Target, the (+)RNA virus helicase ATP-binding domain of the Erysimum latent virus non-structural replication polyprotein: SGPSPRDRIFTLDGICDFALPKTVDLIHLSGFAGCGKTHPIQQLLKTPHFHNFRVVTPTTNLRSEWKSDMALPAHHNWRFSTWESALLKHAEILVIDEIYKLPRGYLDLSLIADPTVKLVILLGDPLQGEYHSTSAHSSNLRLSSEIPRLLPFIDYYC

Starting design, an 86-residue minibinder: MEGRITIRRRKPGEPPRNDPVEFELDDPQALFNMFRLIVRYIDHGREEDARRLRRIFNRLYAELSEEDRRSLRENLRRQGLISPNQ

Backbone model:
């Protein structure tokens, strides 16, 4: 019998070419949920200079909150994604809400998978602890958080 | 307070760095997590989505040292994510 589908991950019919090093601008806002860090970003993203954006959230509930809070017409719904599906999308401005609830390395993967990103906006509270699964698909995934790597980059504290 | 992030390749054998302006792609845990994500896509029938991520994984995997590749495969094998023959 042939190799399993998982074994074929190493036998892909191509390699994605990408240039390194890659440099993007970073805005990193820290603070507890509800501290007011999200609203100013939502208002900024509605301006003409920041319209080429997408938003990544760890859960469908938070994705729904972003949609409700920004209240954009329905043809903009593509901009809001949970973290697993977000890797398939492109925008010049990448917003990741609750970055500390996502697995270590996700930011790296996001920047590699989307070569159009020029600005990353990270929101999160490093004091809330490590990544924990919020869906049935990720219940068996034990991943370290970004806390040690991102602390030096915090621009604002709430 | 402008910040920048740079993702770069760590050379084999170099000690890890915590450089505030640069990230290194030599994080074996990140590759392990990426593999698990690809497996979840495959397990749920999202083959087209998995194909895009597999190409990225293979580029990063190919750039690891042979020692790191072997270590990653041993970890994947131990967790039951690939067959014993891999």
């Amino acid at each position: 019998s042939g190799p399993s589908p998982r074994d074929r991950i190493f036998t892909l019919d191509g390699i994605c070419d990408f240039a390194l090093p890659k440099t993007v601008d970073l805005i990193h806002l820290s603070g507890f949920a509800g501290c007011g860090k999200t609203h100013p970003i939502q208002q900024l993203l509605k301006t003409p200079h920041f319209h080429n954006f997408r938003v990544v959230t760890p859960t469908t509930n938070l994705r729904s909150e972003w949609k409700s809070d920004m209240a954009l017409p329905a043809h903009h719904n593509w901009r809001f994604s949970t973290w697993e599906s977000a890797l398939l999308k492109h925008a010049e401005i990448l917003v990741i809400d609750e970055i500390y609830k996502l697995p270590r390395g996700y930011l790296d993967l996001s920047l590699i998978a989307d070569p159009t990103v020029k600005l990353v906006i990270l929101l999160g509270d490093p004091l809330q602890g490590e990544y924990h699964s919020t869906s049935a698909h990720s219940s068996n995934l034990r991943l370290s958080s970004e806390i040690p790597r991102l602390l030096p980059f915090i621009d604002y504290y709430c | 307070m402008e910040g920048r992030i740079t993702i770069r390749r760590r050379k084999p054998g170099e000690p890890p760095r915590n450089d505030p302006v640069e990230f290194e792609l030599d994080d074996p845990q990140a590759l392990f997590n990426m593999f698990r994500l690809i497996v979840r896509y495959i397990d749920h029938g999202r083959e087209e989505d998995a194909r895009r991520l597999r190409r990225i994984f293979n580029r990063l995997y190919a750039e690891l040292s042979e020692e790191d590749r072997r270590s990653l495969r041993e970890n994947l094998r131990r967790q039951g994510l690939i067959s014993p023959n891999q």

The site has three parts. The binder's first strand pairs with the target strand at K22 to L26. Its first helix and the preceding loop lie against the target surface around E84, L87 and R104 to I112. Its helices also gather around target I9 and F10.

Structures and outcomes alike come from comparing computed models, and nothing here is measured. Each variant is made from the best design so far, the incumbent, and judged against it.

Take L25->D. Predicted verdict: a loss. Binder L25 sits in a loop, resting against target L20, D108 and I112. With aspartate there, the model cannot place the binder with confidence. The likely problem is a charge pushed against two hydrophobic side chains and right beside another acid. Leucine stays.

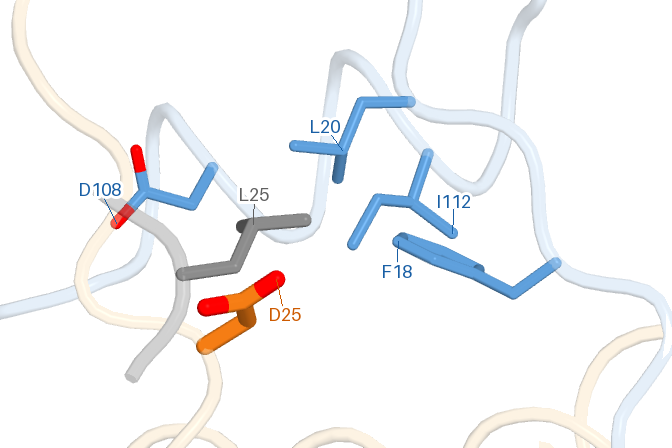
L25->D beside target F18, L20, D108 and I112, with the old side chain gray, the new one orange and target residues blue. In every panel, a dashed line is a polar contact in that particular model; some don't hold up in repeat predictions, and the text doesn't count them.

Computationally, the binder carrying N33->M binds better than the incumbent. In the first helix, N33 hydrogen bonds to the backbone of target R104. Methionine gives that up to lie against target P103 and G105, a compact stretch of loop that plausibly suits a flexible, nonpolar chain. Nearby, binder R36 gains a salt bridge to target E84, while binder Y41 loses its hydrogen bond to that residue's backbone. M33 is carried forward.

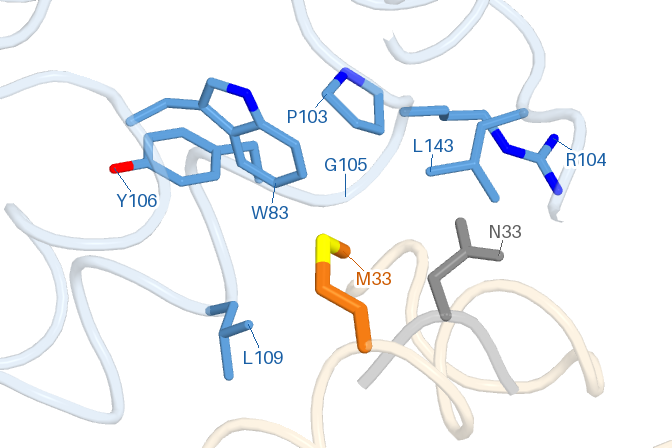
N33->M among target W83, P103, R104, G105 and L109.

N58->L, placed in the incumbent, shifts predicted binding unfavorably. N58, in the second helix, hydrogen bonds to the backbone of target I9 and touches target I15. Leucine reaches target F10 instead, but its side chain cannot hydrogen bond. The new greasy contact apparently fails to repay the polar one, and N58 stays.

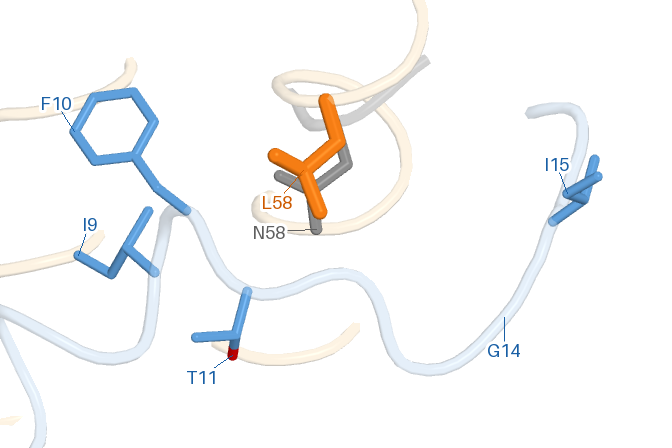
N58->L with target I9, F10, T11 and I15.

The R8->H variant shows reduced binding in the model. Binder R8, on the first strand, pairs through its backbone with target V24 and L26 and forms a salt bridge to target D25. Histidine, shorter and mostly uncharged, keeps the V24 bond but loses the other two links. That probably loosens the strand pairing, despite new contacts with target D155 elsewhere. R8 stays.

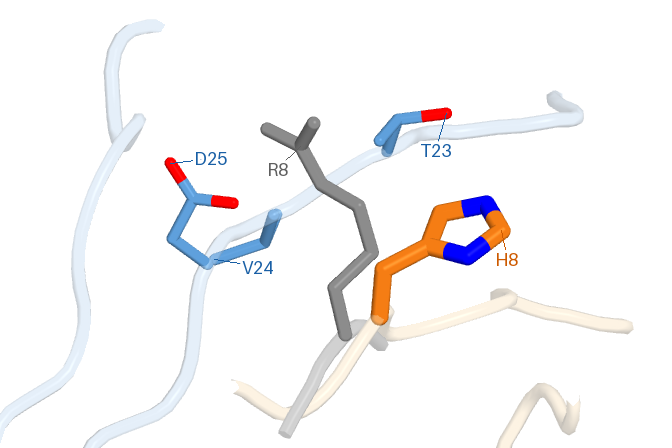
R8->H alongside target T23, V24 and D25.

The binder bearing F23->M/R54->Y probably sticks worse than the incumbent, going by the prediction. Binder loop position 23 trades target D108 for L107, L150 and F153. In the second helix, R54 hydrogen bonds to the backbone of target R8 and leans on I9, whereas tyrosine directs both kinds of contact to target F10. The pose moves, and binder F35 and I38 also lose target I9. Neither mutation can be blamed alone, and neither is kept.

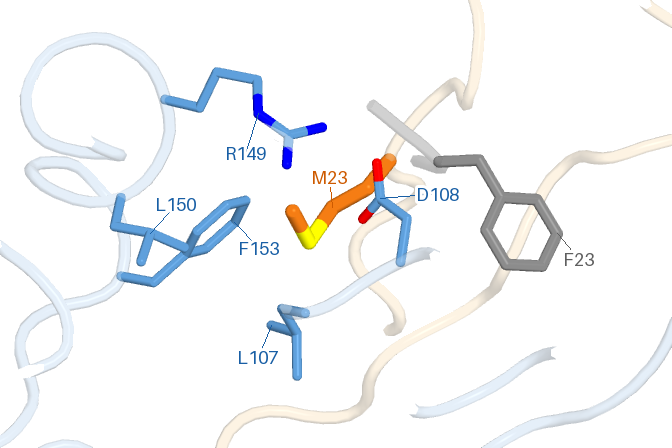
F23->M near target L107, D108, L150 and F153, with the old binder laid onto the new pose.

Take R10->H/F23->L. Predicted verdict: a slight gain. Binder R10, in the loop after the first strand, only grazes the target, whereas histidine hydrogen bonds to target D25. Leucine at 23 rests on target D108 just as phenylalanine does. The added hydrogen bond is an appealing explanation, but this variant cannot separate the two mutations. Both join the incumbent.

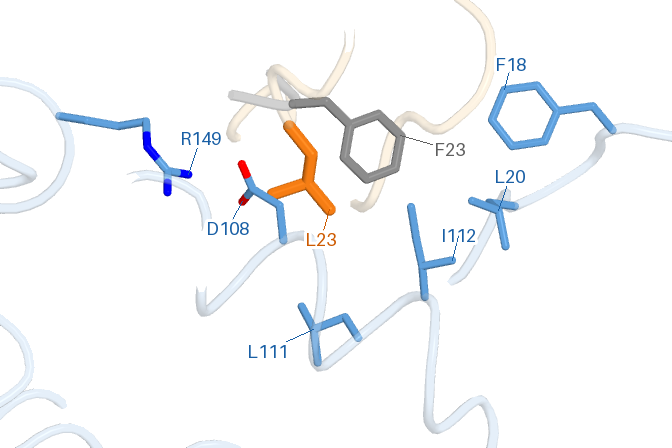
F23->L with target F18, D108, L111 and I112.

Computationally, the binder carrying I42->L binds comparably to the incumbent. I42, late in the first helix, has no stable partner on the target. Leucine, branched differently, reaches target P5, but binder V39 and D43 lose their contacts with target R6. These changes may simply cancel, and I42 stays.

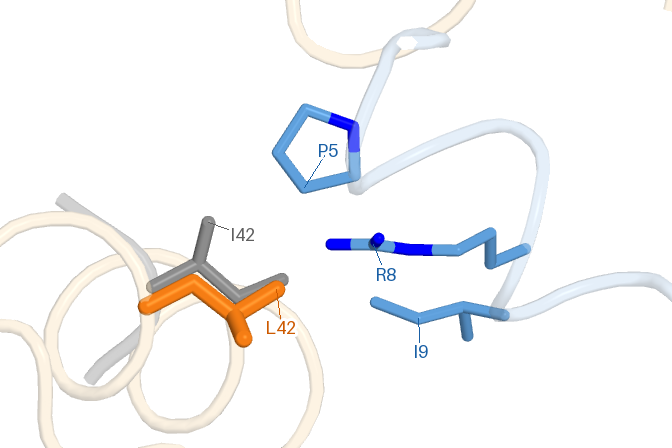
I42->L near target P5, R8 and I9.

T6->S/Q29->D, placed in the incumbent, moves predicted binding downward. Binder T6 pairs through its backbone with target K22 and V24 and sits against T23, while serine retains only the V24 bond. Threonine's branched side chain generally favors strands, which may matter here. Binder position 29 has no lasting contact in either form, although the added charge could still contribute. Both mutations are dropped.

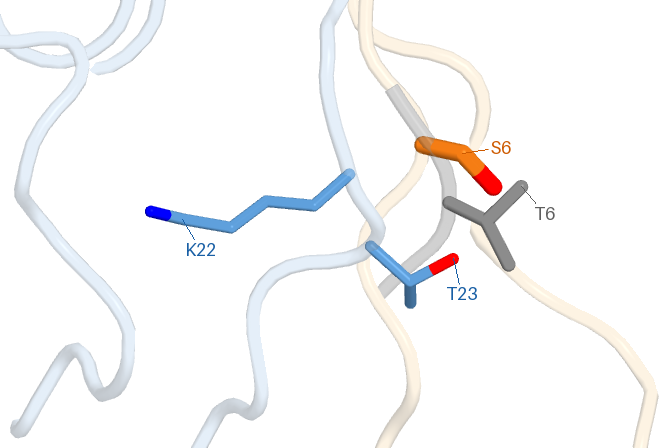
T6->S beside target K22 and T23.

The N18->Q/R55->W variant shows weaker predicted binding. Binder position 18, on the second strand, only brushes target T23 either way. In the second helix, R55 touches target C16, and tryptophan adds target L12, I15 and a hydrogen bond to the G14 backbone. Those richer contacts don't explain the loss. The cost may lie elsewhere, since binder L25 loses target D108 and binder R52 loses its bond to the backbone of target I112. The incumbent stands.

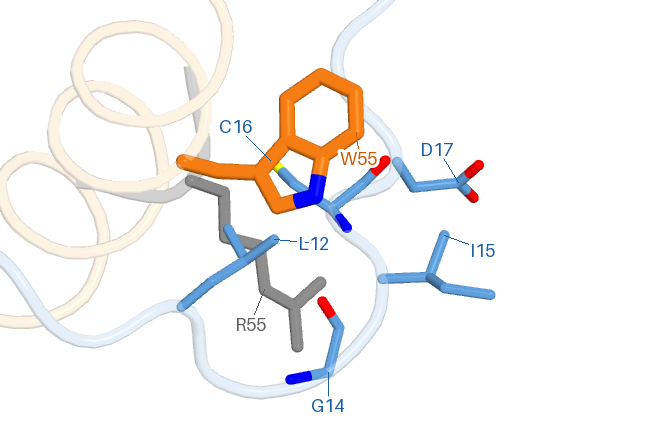
R55->W with target L12, G14, I15 and C16.

The binder bearing L23->K is expected to stick about as well as the incumbent. Leucine rests on target D108, but lysine makes no persistent contact, not even the salt bridge you might expect. The pose shifts, bringing binder E2 to target D17 and binder I7 to target L111. The contact at 23 looks replaceable, though with nothing gained, leucine stays.

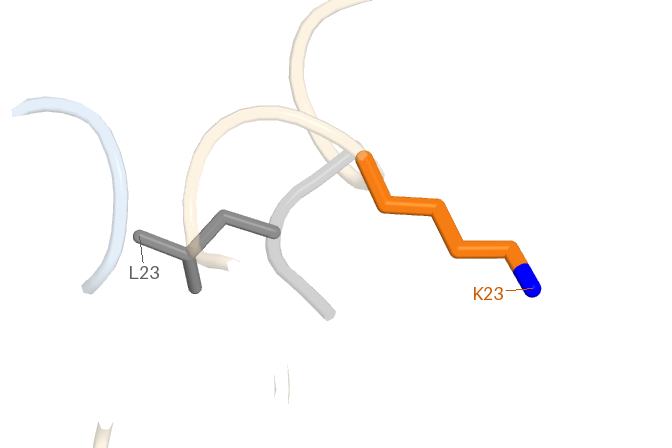
L23->K, with the old binder laid onto the new pose and no target residue near enough to draw.

Take H44->I. Predicted verdict: neutral. At the end of the binder's first helix, both side chains lie against target L88. Making that contact more hydrophobic brings no net benefit, and the neighboring salt bridge from binder D43 to target R6 disappears. H44 stays.

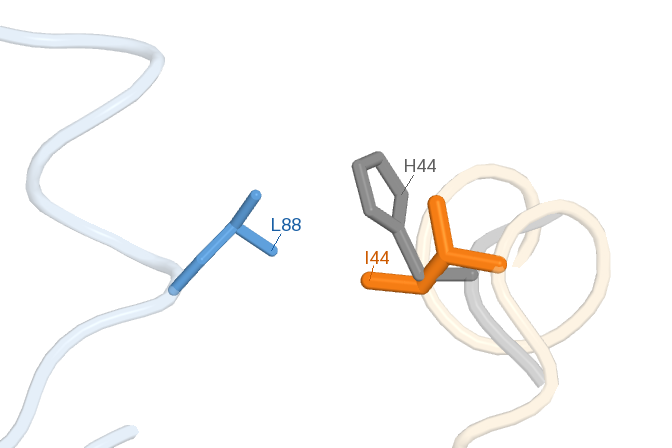
H44->I next to target L88.

Computationally, the binder carrying M33->F binds less well than the incumbent. Methionine fits against target W83, P103 and G105. Phenylalanine keeps the first two, leaves G105 and reaches target L141 and L143. Farther along the helix, binder F35 loses target F10, and binder V39 and D43 lose target R6. The rigid ring may nudge the helix, which would make shape as important here as hydrophobicity. M33 stays.

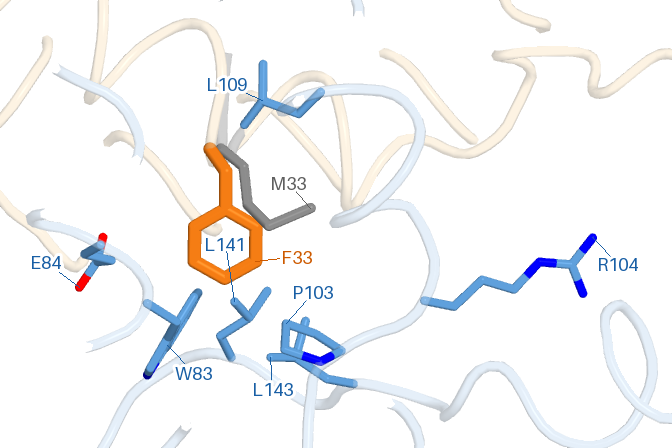
M33->F among target W83, P103, L141 and L143.

L23->F, placed in the incumbent, leaves predicted binding where it is. Restoring the original ring keeps the contact with target D108 and adds target F18 and I112, while binder R40 and D43 lose contacts elsewhere. Since reversing this half of the earlier pair changes little, R10->H is the likelier source of that slight gain. L23 stays.

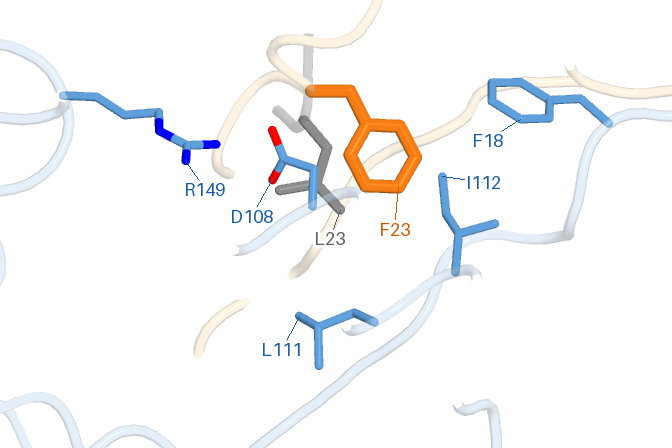
L23->F with target F18, D108, L111 and I112.

The R36->F variant shows sharply reduced binding in the model. Binder R36, in the first helix, forms a salt bridge with target E84, and with phenylalanine no reliable pose emerges. The ring cannot pair with the acid and would put hydrophobic bulk beside it. Either could hurt, but there are no trustworthy new contacts to inspect. R36 stays.

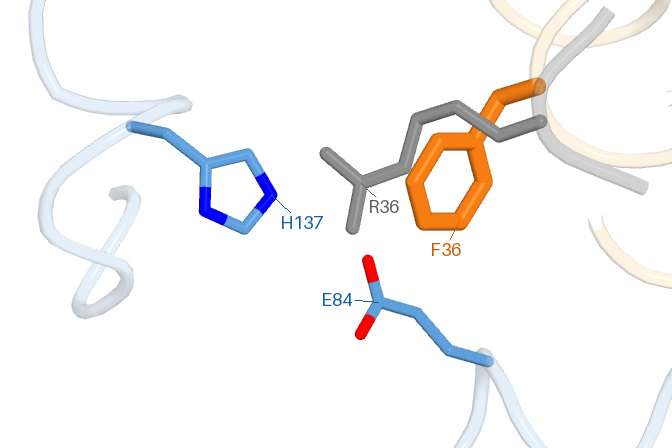
R36->F near target E84 and H137.

The binder bearing E2->R is predicted to stick as well as the incumbent. Near the binder's N terminus, glutamate only skims target F18, and arginine finds no regular partner. Some contacts reshuffle elsewhere, but charge at this peripheral position seems to matter little. E2 stays.

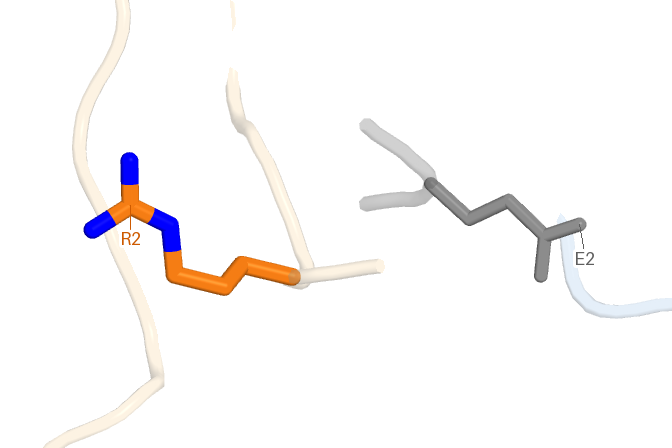
E2->R, with the old binder laid onto the new pose and no target residue within drawing range.

Take R78->L. Predicted verdict: neutral. This position is in the binder's third helix, and neither side chain engages the target consistently. Contacts gained at target V24, D25 and R149 come with losses at target R6 and L88. The leucine apparently has nothing to bury itself against at the interface, and it is not kept.

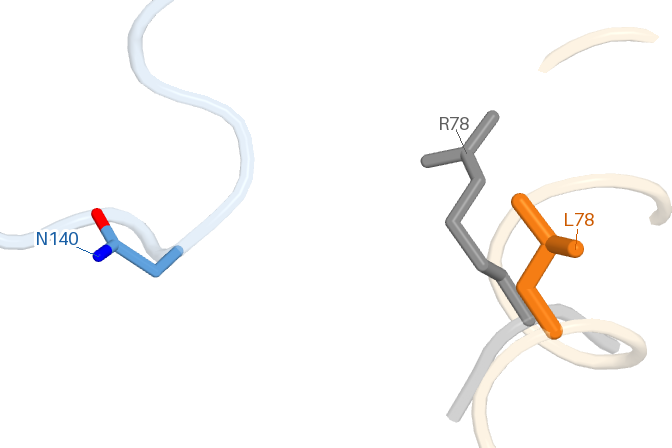
R78->L near target N140.

Computationally, the binder carrying R36->Q/V39->Y binds on a par with the incumbent. Glutamine gives up the salt bridge to target E84. One helical turn along, V39 touches only target R6, whereas tyrosine lies against target P5, R6 and F10 and hydrogen bonds to the backbone of the first two. The pose also shifts. So the salt bridge is not indispensable: tyrosine may compensate, or polar glutamine may simply be easier to accommodate than phenylalanine. Neither mutation is kept.

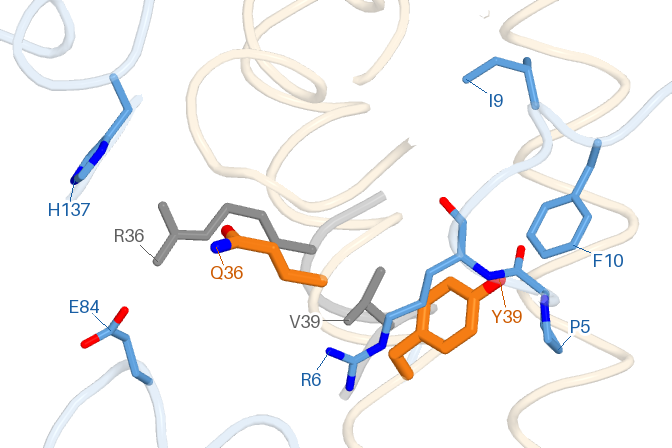
R36->Q/V39->Y with target P5, R6, F10 and E84.

A30->S, placed in the incumbent, shifts predicted binding favorably. Alanine, near the start of the first helix, has no lasting target contact, while serine just reaches target R104 and G105. Binder N75 also picks up target L141. A small hydroxyl may suit the backbone of that target loop, but such light contacts don't fully explain the gain. S30 is carried forward.

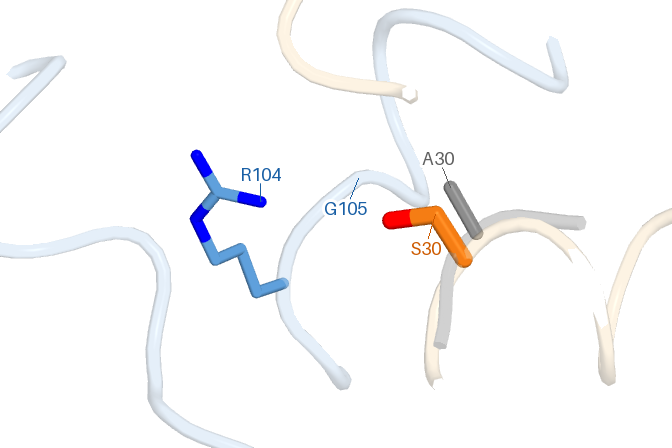
A30->S beside target R104 and G105.

The best design overall carries R10->H/F23->L/A30->S/N33->M: MEGRITIRRHKPGEPPRNDPVELELDDPQSLFMMFRLIVRYIDHGREEDARRLRRIFNRLYAELSEEDRRSLRENLRRQGLISPNQ

It is predicted to bind far better than the starting design, with moderate confidence in the modelled interface.

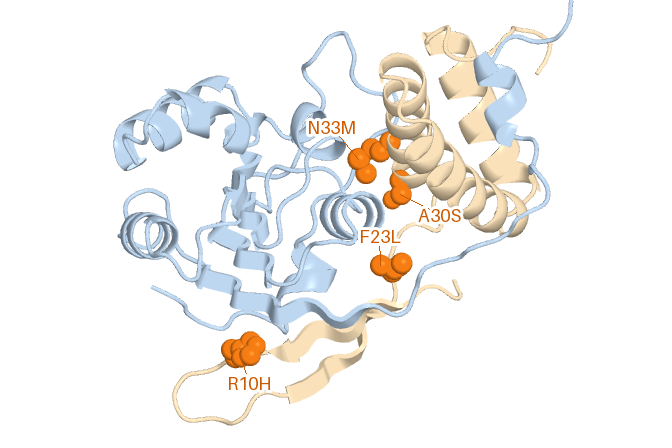
The whole final complex, with the target pale blue, the binder pale orange and side chains that differ from the start as orange spheres.

For this target, the predictions favor nonpolar contacts of the right shape, bordered by specific polar ones. Keep a hydrophobic residue such as leucine at binder 25, against target L109 and I112. Put flexible methionine at 33 against target P103 and G105, with a small serine nearby at 30. Along the paired strand, the models favor threonine at 6, arginine at 8 for target D25, and probably histidine at 10 for the same acid. Binder 58 is best left as asparagine, bonding to the backbone of target I9. Binder 36 suits arginine opposite target E84, although glutamine is tolerated alongside Y39. Binder F35, I38, F57 and Y61 cover target I9 and F10 in the final model, but no variant tests them.

The predictions argue against an acid at binder 25, phenylalanine at 33 or 36, histidine at 8 and leucine at 58. Large aromatics at 54 and 55 also look unpromising, though each appears only with a second mutation. Single mutations at 2, 23, 42, 44 and 78 change little. Extra contacts at one side chain often come with losses elsewhere, so the models favor modest changes that respect the existing fit.